# Side-chain replacements in a nanobody against a winged helix-turn-helix protein

The target was a winged helix-turn-helix domain-containing protein from Alicyclobacillus tolerans.

Target sequence: MIESYTLSLGDDCILDVVGETLIKDGISIRLSRIQCRILHYMAEHLGQPVTNEELMQYVWGNESTVTKRELYVYINRIRKRLEQDYRHPQYLFSLRGLGYVLYPRAIKEAH

Starting nanobody, numbered sequentially along the chain: QVQLVESGGGLVQAGGSLRLSCAASGALSRFYSMTWFRQAPGKEREFVAAVTVSTGSTTYLPSVKGRFTISRDNAKNTVYLQMSSLKPEDTAVYYCGGLYKRDSGESPYGVYWGQGTQVTVSS

The predicted pose of the binder on its target:
Amino acid sequence: MIESYTLSLGDDCILDVVGETLIKDGISIRLSRIQCRILHYMAEHLGQPVTNEELMQYVWGNESTVTKRELYVYINRIRKRLEQDYRHPQYLFSLRGLGYVLYPRAIKEAH
Amino acid sequence: QVQLVESGGGLVQAGGSLRLSCAASGALSRFYSMTWFRQAPGKEREFVAAVTVSTGSTTYLPSVKGRFTISRDNAKNTVYLQMSSLKPEDTAVYYCGGLYKRDSGESPYGVYWGQGTQVTVSS
């Protein structure tokens, strides 16, 4: 059995990879398996662009028929959970023609 | 606290050039990466270019690769975006962002954003 595995996504924002849960502002938000895998890969590359091809290979493997358009649907679903307004993302940005980048949530100043 | 101030925007004809500056109020070595984003009215903010401060490694949006160059001057704590062969599609507010490591807090990273500078490319 795999123990708990969590990754910080910034201020008051934690991904529980094993629990497939986003903990934001103290509130637990369930993620689908696919949403969690996408967010997990991006969290391992926080602040670094990741390509559509890297994400799709990680999530669905080399022989998948999943398209970039389908990936965009999942990205928007993640944004609805992560962003204040998913139509105006502040953390999960698109790089048209390349992929995506996830920035850490920043709502508090460090001491 | 670090502040980022963009400058160098303006009105330019298609095919023209501009250089944007992003002046940081502290040492660039505090940042892991410096990034330019842009946002046109009614559209998502989109990534344009980034540089990893320690290595100088760069990444560009494919539609601007070969036309835009990101660079830095560590002595002036400034990041630049040299834009050439400008197109009307490049019209947007350009923002500078800095990903930095925190000394403490809940997250190991934070981001500072500038206020933006307007670039308008006329046909």
């Amino acid at each position: 059995m795999i123990e708990s595995y969590t990754l910080s996504l910034g201020d008051d924002c934690i991904l529980d990879v094993v629990g497939e849960t986003l903990i934001k502002d103290g509130i637990s938000i369930r993620l689908s398996r696919i949403q969690c895998r996408i967010l997990h890969y991006m969290a391992e590359h926080l602040g670094q662009p990741v390509t559509n091809e890297e994400l799709m290979q990680y999530v669905w493997g080399n022989e998948s028929t999943v398209t970039k358009r389908e990936l965009y649907v999942y990205i928007n679903r993640i944004r609805k959970r992560l962003e204040q307004d998913y139509r105006h993302p502040q953390y999960l940005f698109s790089l048209r023609g390349l992929g995506y980048v996830l920035y850490p949530r920043a709502i508090k100043e460090a001491h | 606290q670090v502040q980022l101030v963009e400058s160098g925007g303006g009105l330019v004809q298609a095919g023209g050039s501009l250089r944007l500056s992003c002046a940081a109020s502290g040492a660039l070595s505090r940042f892991y990466s410096m990034t330019w984003f842009r946002q046109a009215p009614g559209k998502e903010r989109e990534f344009v270019a980034a540089v990893t401060v320690s290595t100088g490694s760069t990444t560009y949006l494919p539609s601007v690769k070969g036309r835009f160059t990101i660079s830095r001057d560590n002595a002036k704590n400034t990041v630049y975006l040299q834009m050439s062969s400008l197109k009307p599609e490049d019209t947007a507010v350009y923002y500078c962002g800095g990903l930095y490591k925190r000394d403490s807090g809940e997250s190991p990273y934070g981001v500072y954003w500038g206020q933006g500078t307007q670039v308008t490319v006329s046909s």

All structures and binding effects described here were computed, and none was measured.

## Candidate 1: L99K

Our calculations indicated that L99K disfavored complex formation. In the starting design, L99 of the binder's CDR3 loop rested against target G47, Y103 and P104, whereas the lysine variant could not be placed reliably on the target. A charged amine probably suited this largely nonpolar patch poorly. The starting design remained the current lead.

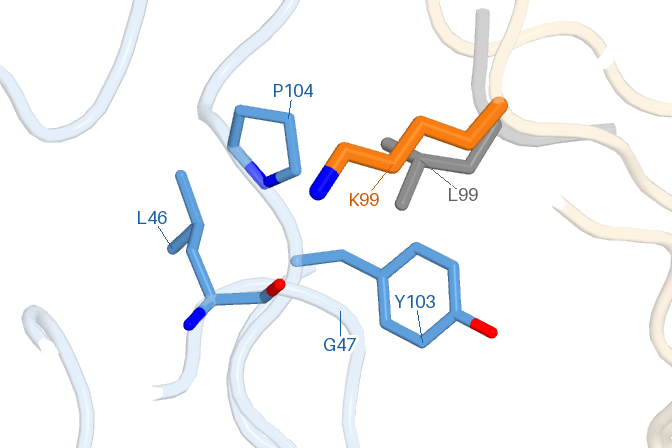
L99K laid onto the earlier design's pose, with the old side chain in gray, the new one in orange and target L46, G47, Y103 and P104 in blue. Only one of the repeated predictions is pictured each time, with dashes for its possible hydrogen bonds; the text counts only contacts that most of the models share.

## Candidate 2: P108T

Engineered into the current lead, P108T was predicted to loosen binding. The CDR3 proline had lain against target S8, and with threonine the binding mode became uncertain. The loop may have missed the proline ring or struggled to fit a side chain that branches close to the backbone. Threonine was not kept.

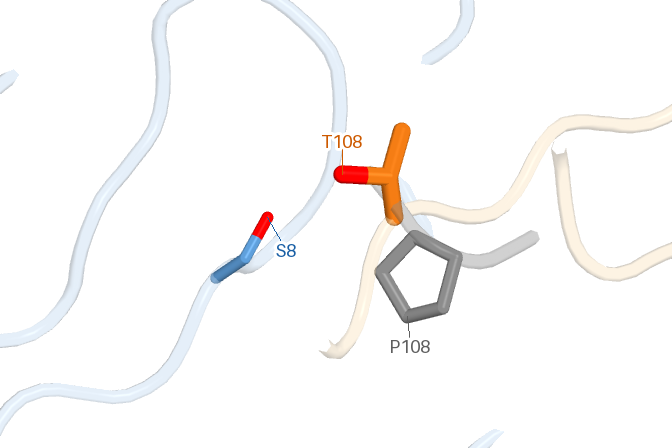
P108T beside target S8.

## Candidate 3: R102I

All told, the R102I variant was expected to bind more weakly. R102 in CDR3 had formed a salt bridge with target D11, which isoleucine cannot do. Losing that polar partner was a plausible cause, although the variant's complex was too uncertain to confirm it. Arginine stayed.

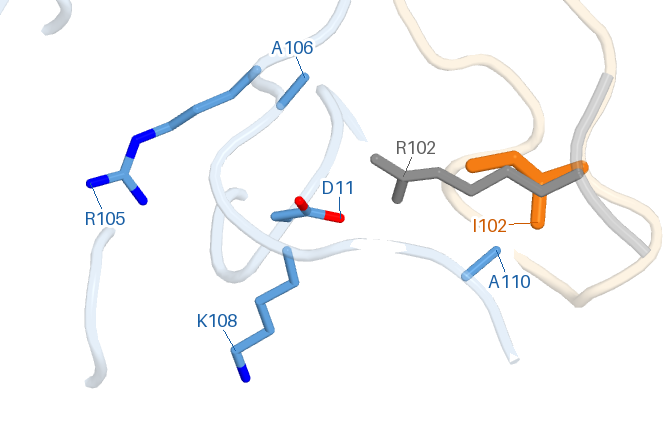
R102I laid onto the earlier design's pose, near target D11, R105 and K108.

## Candidate 4: S104I/Y109G

The calculations indicated that S104I/Y109G disfavored binding, and the pair was dropped. Within CDR3, S104 had made no lasting contact, while Y109 had leaned on target L46 and P104. No dependable arrangement emerged for the variant. Removing the aromatic ring looked the likelier problem, but neither replacement was tried alone.

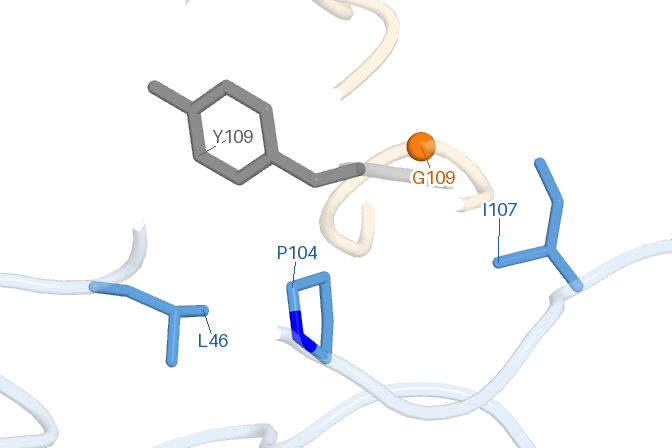
Y109G with target L46, P104 and I107.

## Candidate 5: L99S

Introduced into the current lead, L99S loosened the modelled binding and was discarded. Binder L99 had covered target G47, Y103 and P104, and the serine variant found no clear placement. Since a small neutral residue had now fared poorly alongside a long charged one, the position seemed to need leucine's nonpolar bulk.

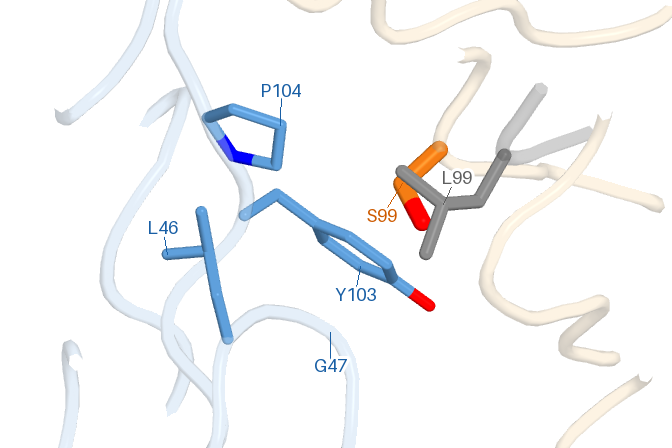
L99S facing target L46, G47, Y103 and P104.

## Candidate 6: E106S

Overall, the E106S variant was predicted to bind more strongly. E106 in CDR3 had been in a mixed situation: it formed a salt bridge with target K108 and a hydrogen bond to the backbone of target D12, but also sat close to the negative charge of D12. Serine made no persistent contact. Relief from that repulsion, or from the cost of stripping water off a carboxylate, may have outweighed the lost bonds. This variant became the current lead.

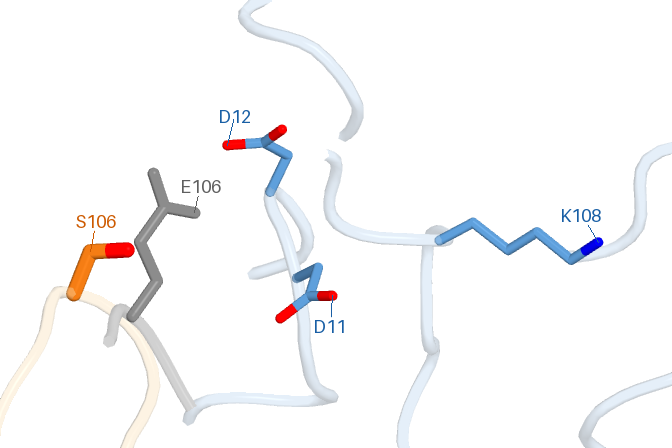
E106S near target D11, D12 and K108.

## Candidate 7: Y32K

Our calculations indicated that Y32K favored complex formation, and it was carried forward with E106S. This CDR1 tyrosine had hydrogen-bonded to target Q48 in the starting design but had no stable partner in the current lead. Lysine lay against Q48, perhaps reaching it more easily with its flexible chain. The predicted gain came even though binder P108 lost contact with target S8, and binder Y109 with target L46 and P104.

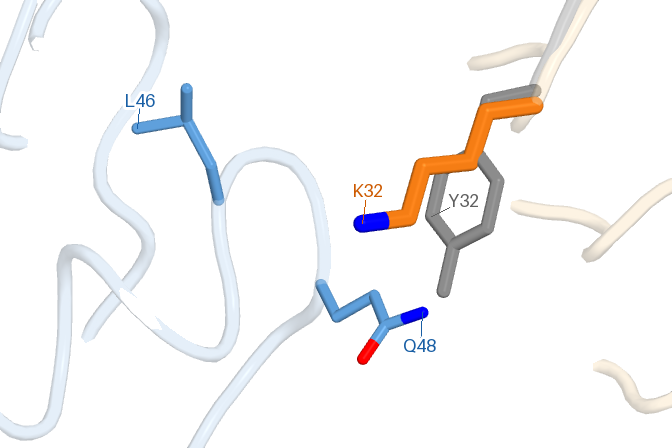
Y32K beside target L46 and Q48.

## Candidate 8: V111D

Built into the current lead, V111D was predicted to loosen binding sharply. The CDR3 valine had nestled against target Y103 and P104, and the aspartate variant gave no trustworthy complex. Pressing a carboxylate against those rings would probably cost it its water without offering a countercharge. Valine was retained.

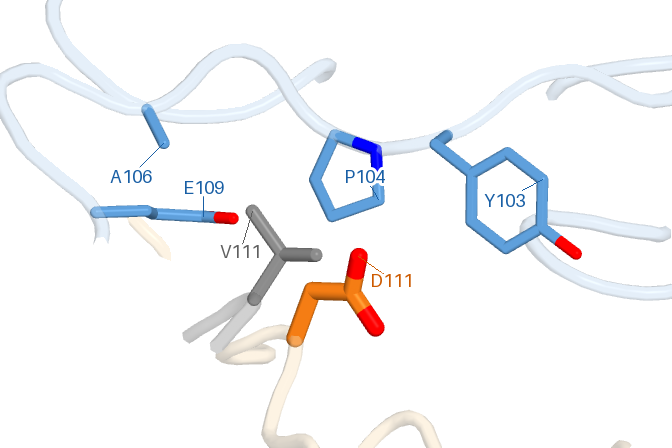
V111D with target Y103, P104, A106 and E109.

## Candidate 9: T35E

All told, the T35E variant was computed to bind more weakly and was set aside. T35 in CDR1 had hydrogen-bonded to target Y103, while the variant's position on the target was unresolved. Glutamate can also accept a hydrogen bond, so its extra length or its charge was the more likely obstacle.

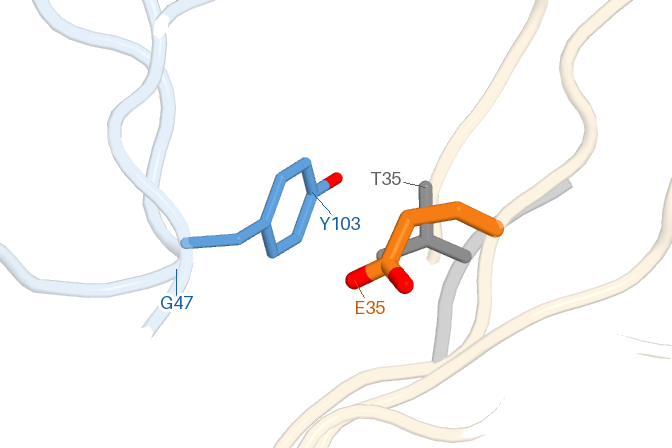
T35E next to target G47 and Y103.

## Candidate 10: Y100P/G105L

The calculations indicated that Y100P/G105L strongly favored complex formation. Neither CDR3 position held a steady contact before or after, but the nanobody shifted on the target. Binder F47, in the framework, gained contact with target V101, and binder Y109 returned to target L46. Binder R102 traded its salt bridge with target D11 for a hydrogen bond to the backbone of target S8.

Adding proline and removing glycine both restrict a backbone, so the pair may have steered the loop into a better-fitting shape. Their separate contributions were unknown, and both went into the current lead.

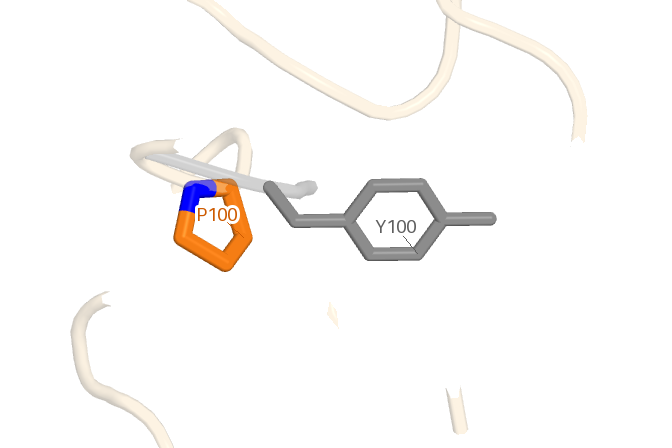
Y100P, with no target residue close enough to be drawn.

## Candidate 11: G110L

Engineered into the current lead, G110L greatly loosened predicted binding and was not adopted. The CDR3 glycine had only grazed target P104, R105 and I107, and with leucine no convincing complex emerged. Such light contact need not mean spare room: the backbone may have run too close to the target to admit a large side chain.

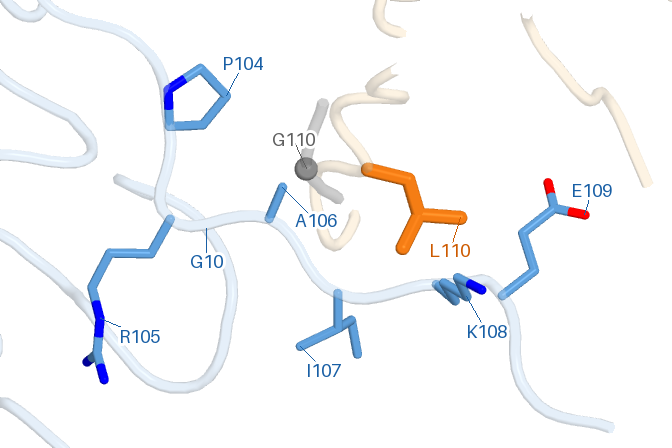
G110L among target G10, P104, R105, A106 and I107.

## Candidate 12: R102V

On balance, the R102V variant was expected to bind far more weakly, so arginine stayed. Binder R102 had been hydrogen-bonded to the backbone of target S8, whereas valine had no regular partner. Together with R102I, this suggested that a long hydrogen-bond donor was useful in either pose and that a shorter, branched hydrocarbon could not stand in for it.

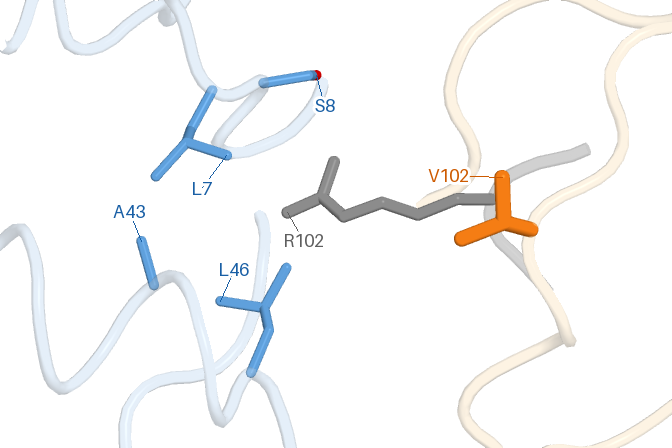
R102V with target L7, S8, A43 and L46.

## Candidate 13: G110E

Our calculations indicated that G110E strongly disfavored complex formation, and the current lead was unchanged. The binder glycine's faint contacts with target P104, R105 and I107 gave way to an ill-defined binding mode. Glutamate might in principle have paired with target R105, yet it fared much like leucine, pointing to size or backbone geometry more than polarity.

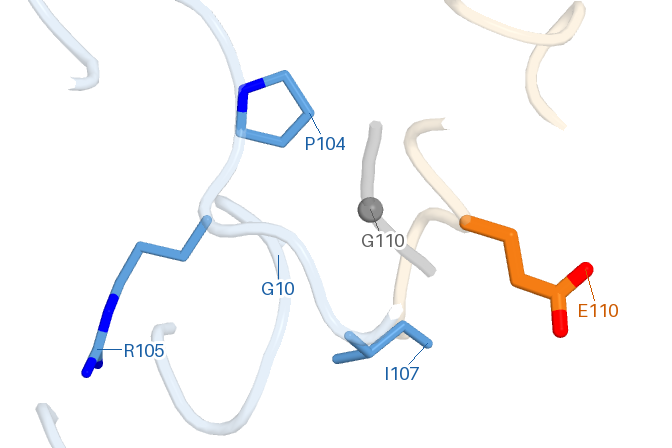
G110E near target G10, P104, R105 and I107.

## Candidate 14: L99S

Placed in the updated lead, L99S was predicted to loosen binding severely and was again discarded. Binder L99 now rested only against target P104, yet serine still left the nanobody without a reliable placement. Leucine's bulk apparently still mattered after the shift, possibly also as a support for CDR3.

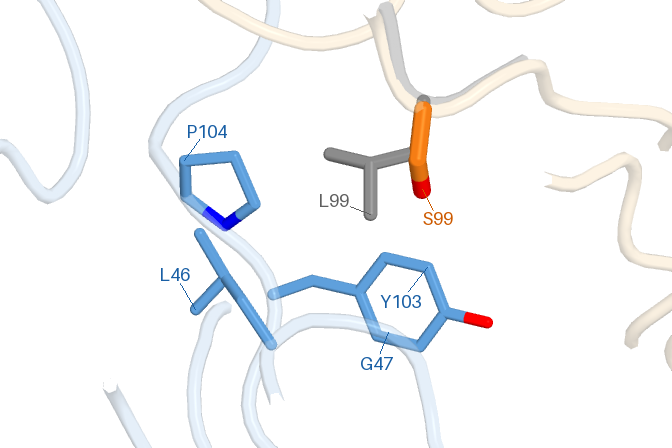
L99S laid onto the earlier design's pose, beside target L46, G47, Y103 and P104.

## Candidate 15: Y112P

All told, the Y112P variant was modelled as binding far more weakly. Y112 in CDR3 had lain against target I107, and the proline variant's contacts could not be assigned with confidence. Proline removed the aromatic surface and may also have distorted the neighboring backbone. Tyrosine was kept.

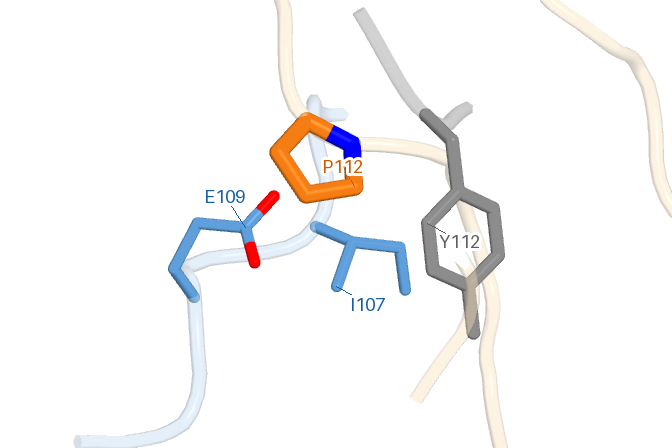
Y112P laid onto the earlier design's pose, near target I107 and E109.

## Candidate 16: G110F

The calculations indicated that G110F heavily disfavored binding, so glycine remained. Where binder G110 had brushed target P104, R105 and I107, phenylalanine yielded no settled arrangement. Aliphatic, acidic and aromatic replacements had now all been costly, consistent with a tight space or with backbone angles that glycine adopts most easily.

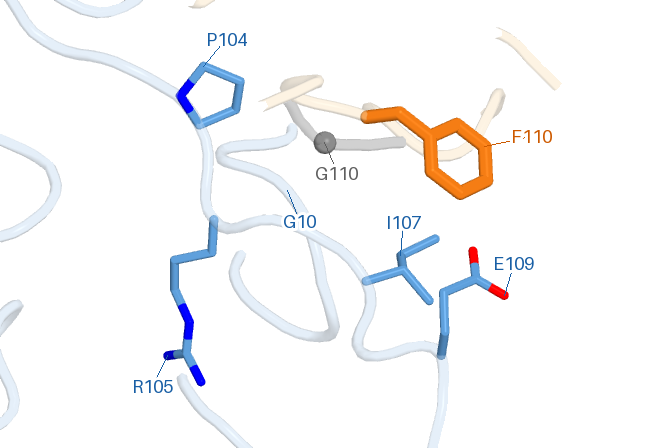
G110F with target G10, P104, R105, I107 and E109.

## Candidate 17: Y109E

Introduced into the current lead, Y109E was predicted to weaken binding greatly and was rejected. Binder Y109 had set its ring against target L46 and P104 while its backbone hydrogen-bonded to target D11. Glutamate touched target I107 instead.

The effects spread across the interface. Binder L99, S107 and P108 gained contacts with target Y103, S8 and G10, respectively. Meanwhile, binder T35 and F47 lost their packing against target Y103 and V101, and binder R102 lost its hydrogen bond to target S8. Loss of the ring, possibly compounded by repulsion from target D11, may have unseated the loop. That reading also fitted S104I/Y109G.

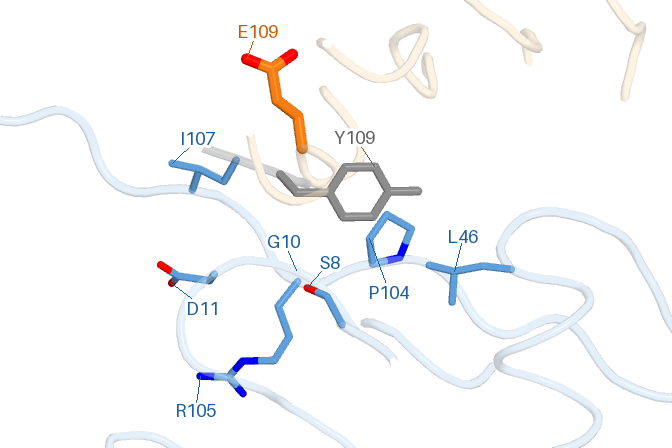
Y109E among target D11, L46, P104 and I107.

## Candidate 18: P108S

Overall, the P108S variant was predicted to bind more strongly, and it became the current lead. Binder P108 had by now only skimmed target D11 and I107, whereas serine hydrogen-bonded to D11, a likely source of the gain. Threonine also carries a hydroxyl, but it had been tried in the starting design, where the proline still lay against target S8. Either the changed surroundings or threonine's extra methyl group could explain the difference.

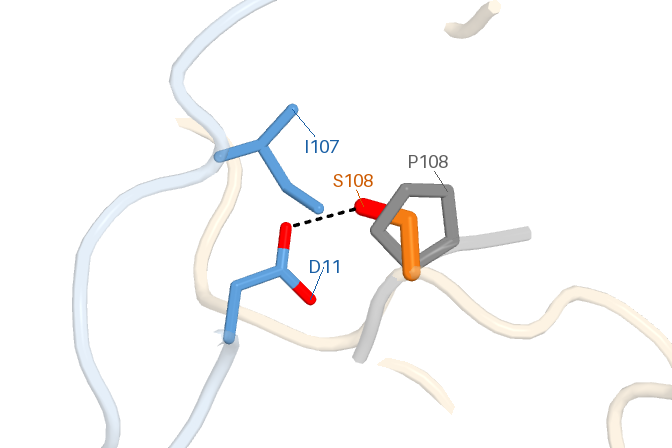
P108S beside target D11 and I107.

## The resulting design: Y32K/Y100P/G105L/E106S/P108S

The best design overall combined these replacements and was predicted to bind far better than the starting nanobody, with a confidently modelled interface.

Final sequence: QVQLVESGGGLVQAGGSLRLSCAASGALSRFKSMTWFRQAPGKEREFVAAVTVSTGSTTYLPSVKGRFTISRDNAKNTVYLQMSSLKPEDTAVYYCGGLPKRDSLSSSYGVYWGQGTQVTVSS

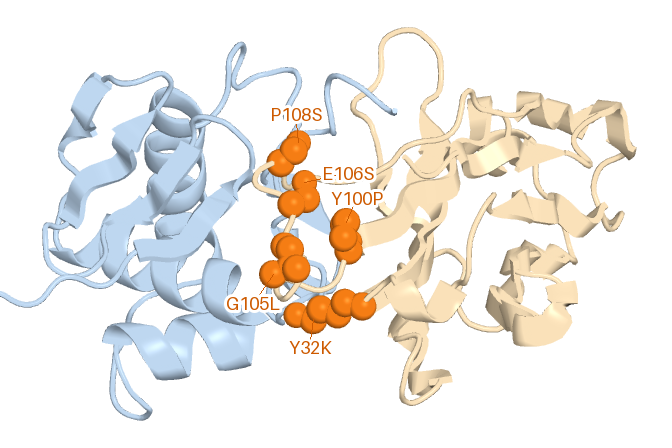
The whole final complex, with the target in pale blue, the binder in pale orange and the side chains of Y32K/Y100P/G105L/E106S/P108S as orange spheres.

## What this target wanted from a binder

The predictions favored nonpolar cover over target L46, Y103 and P104, supplied by binder L99, Y109 and V111, with binder Y112 against target I107. Binder F37, F47, T59, L61 and P62 extended the interface across the target surface around P49, F93, L95 and L98, although those positions were never varied.

Around that core, the models favored well-placed hydrogen bonds. Binder K32 and R102 used their long side chains to reach the target backbone at L46 and S8, while the small hydroxyl residues T35 and S108 engaged target Y103 and D11. The binder's own backbone also took part, at Y109 with target D11 and at V111 with target R105 and I107. Loop shape seemed to matter too, with glycine preferred at binder position 110 and the P100/L105 pair helping without steady contact.

The predictions argued against charged or small polar residues in the nonpolar core, large side chains at binder position 110, proline at 112, branched hydrocarbons at 102, and glutamate at 35 or at 106, where it lay close to target D12.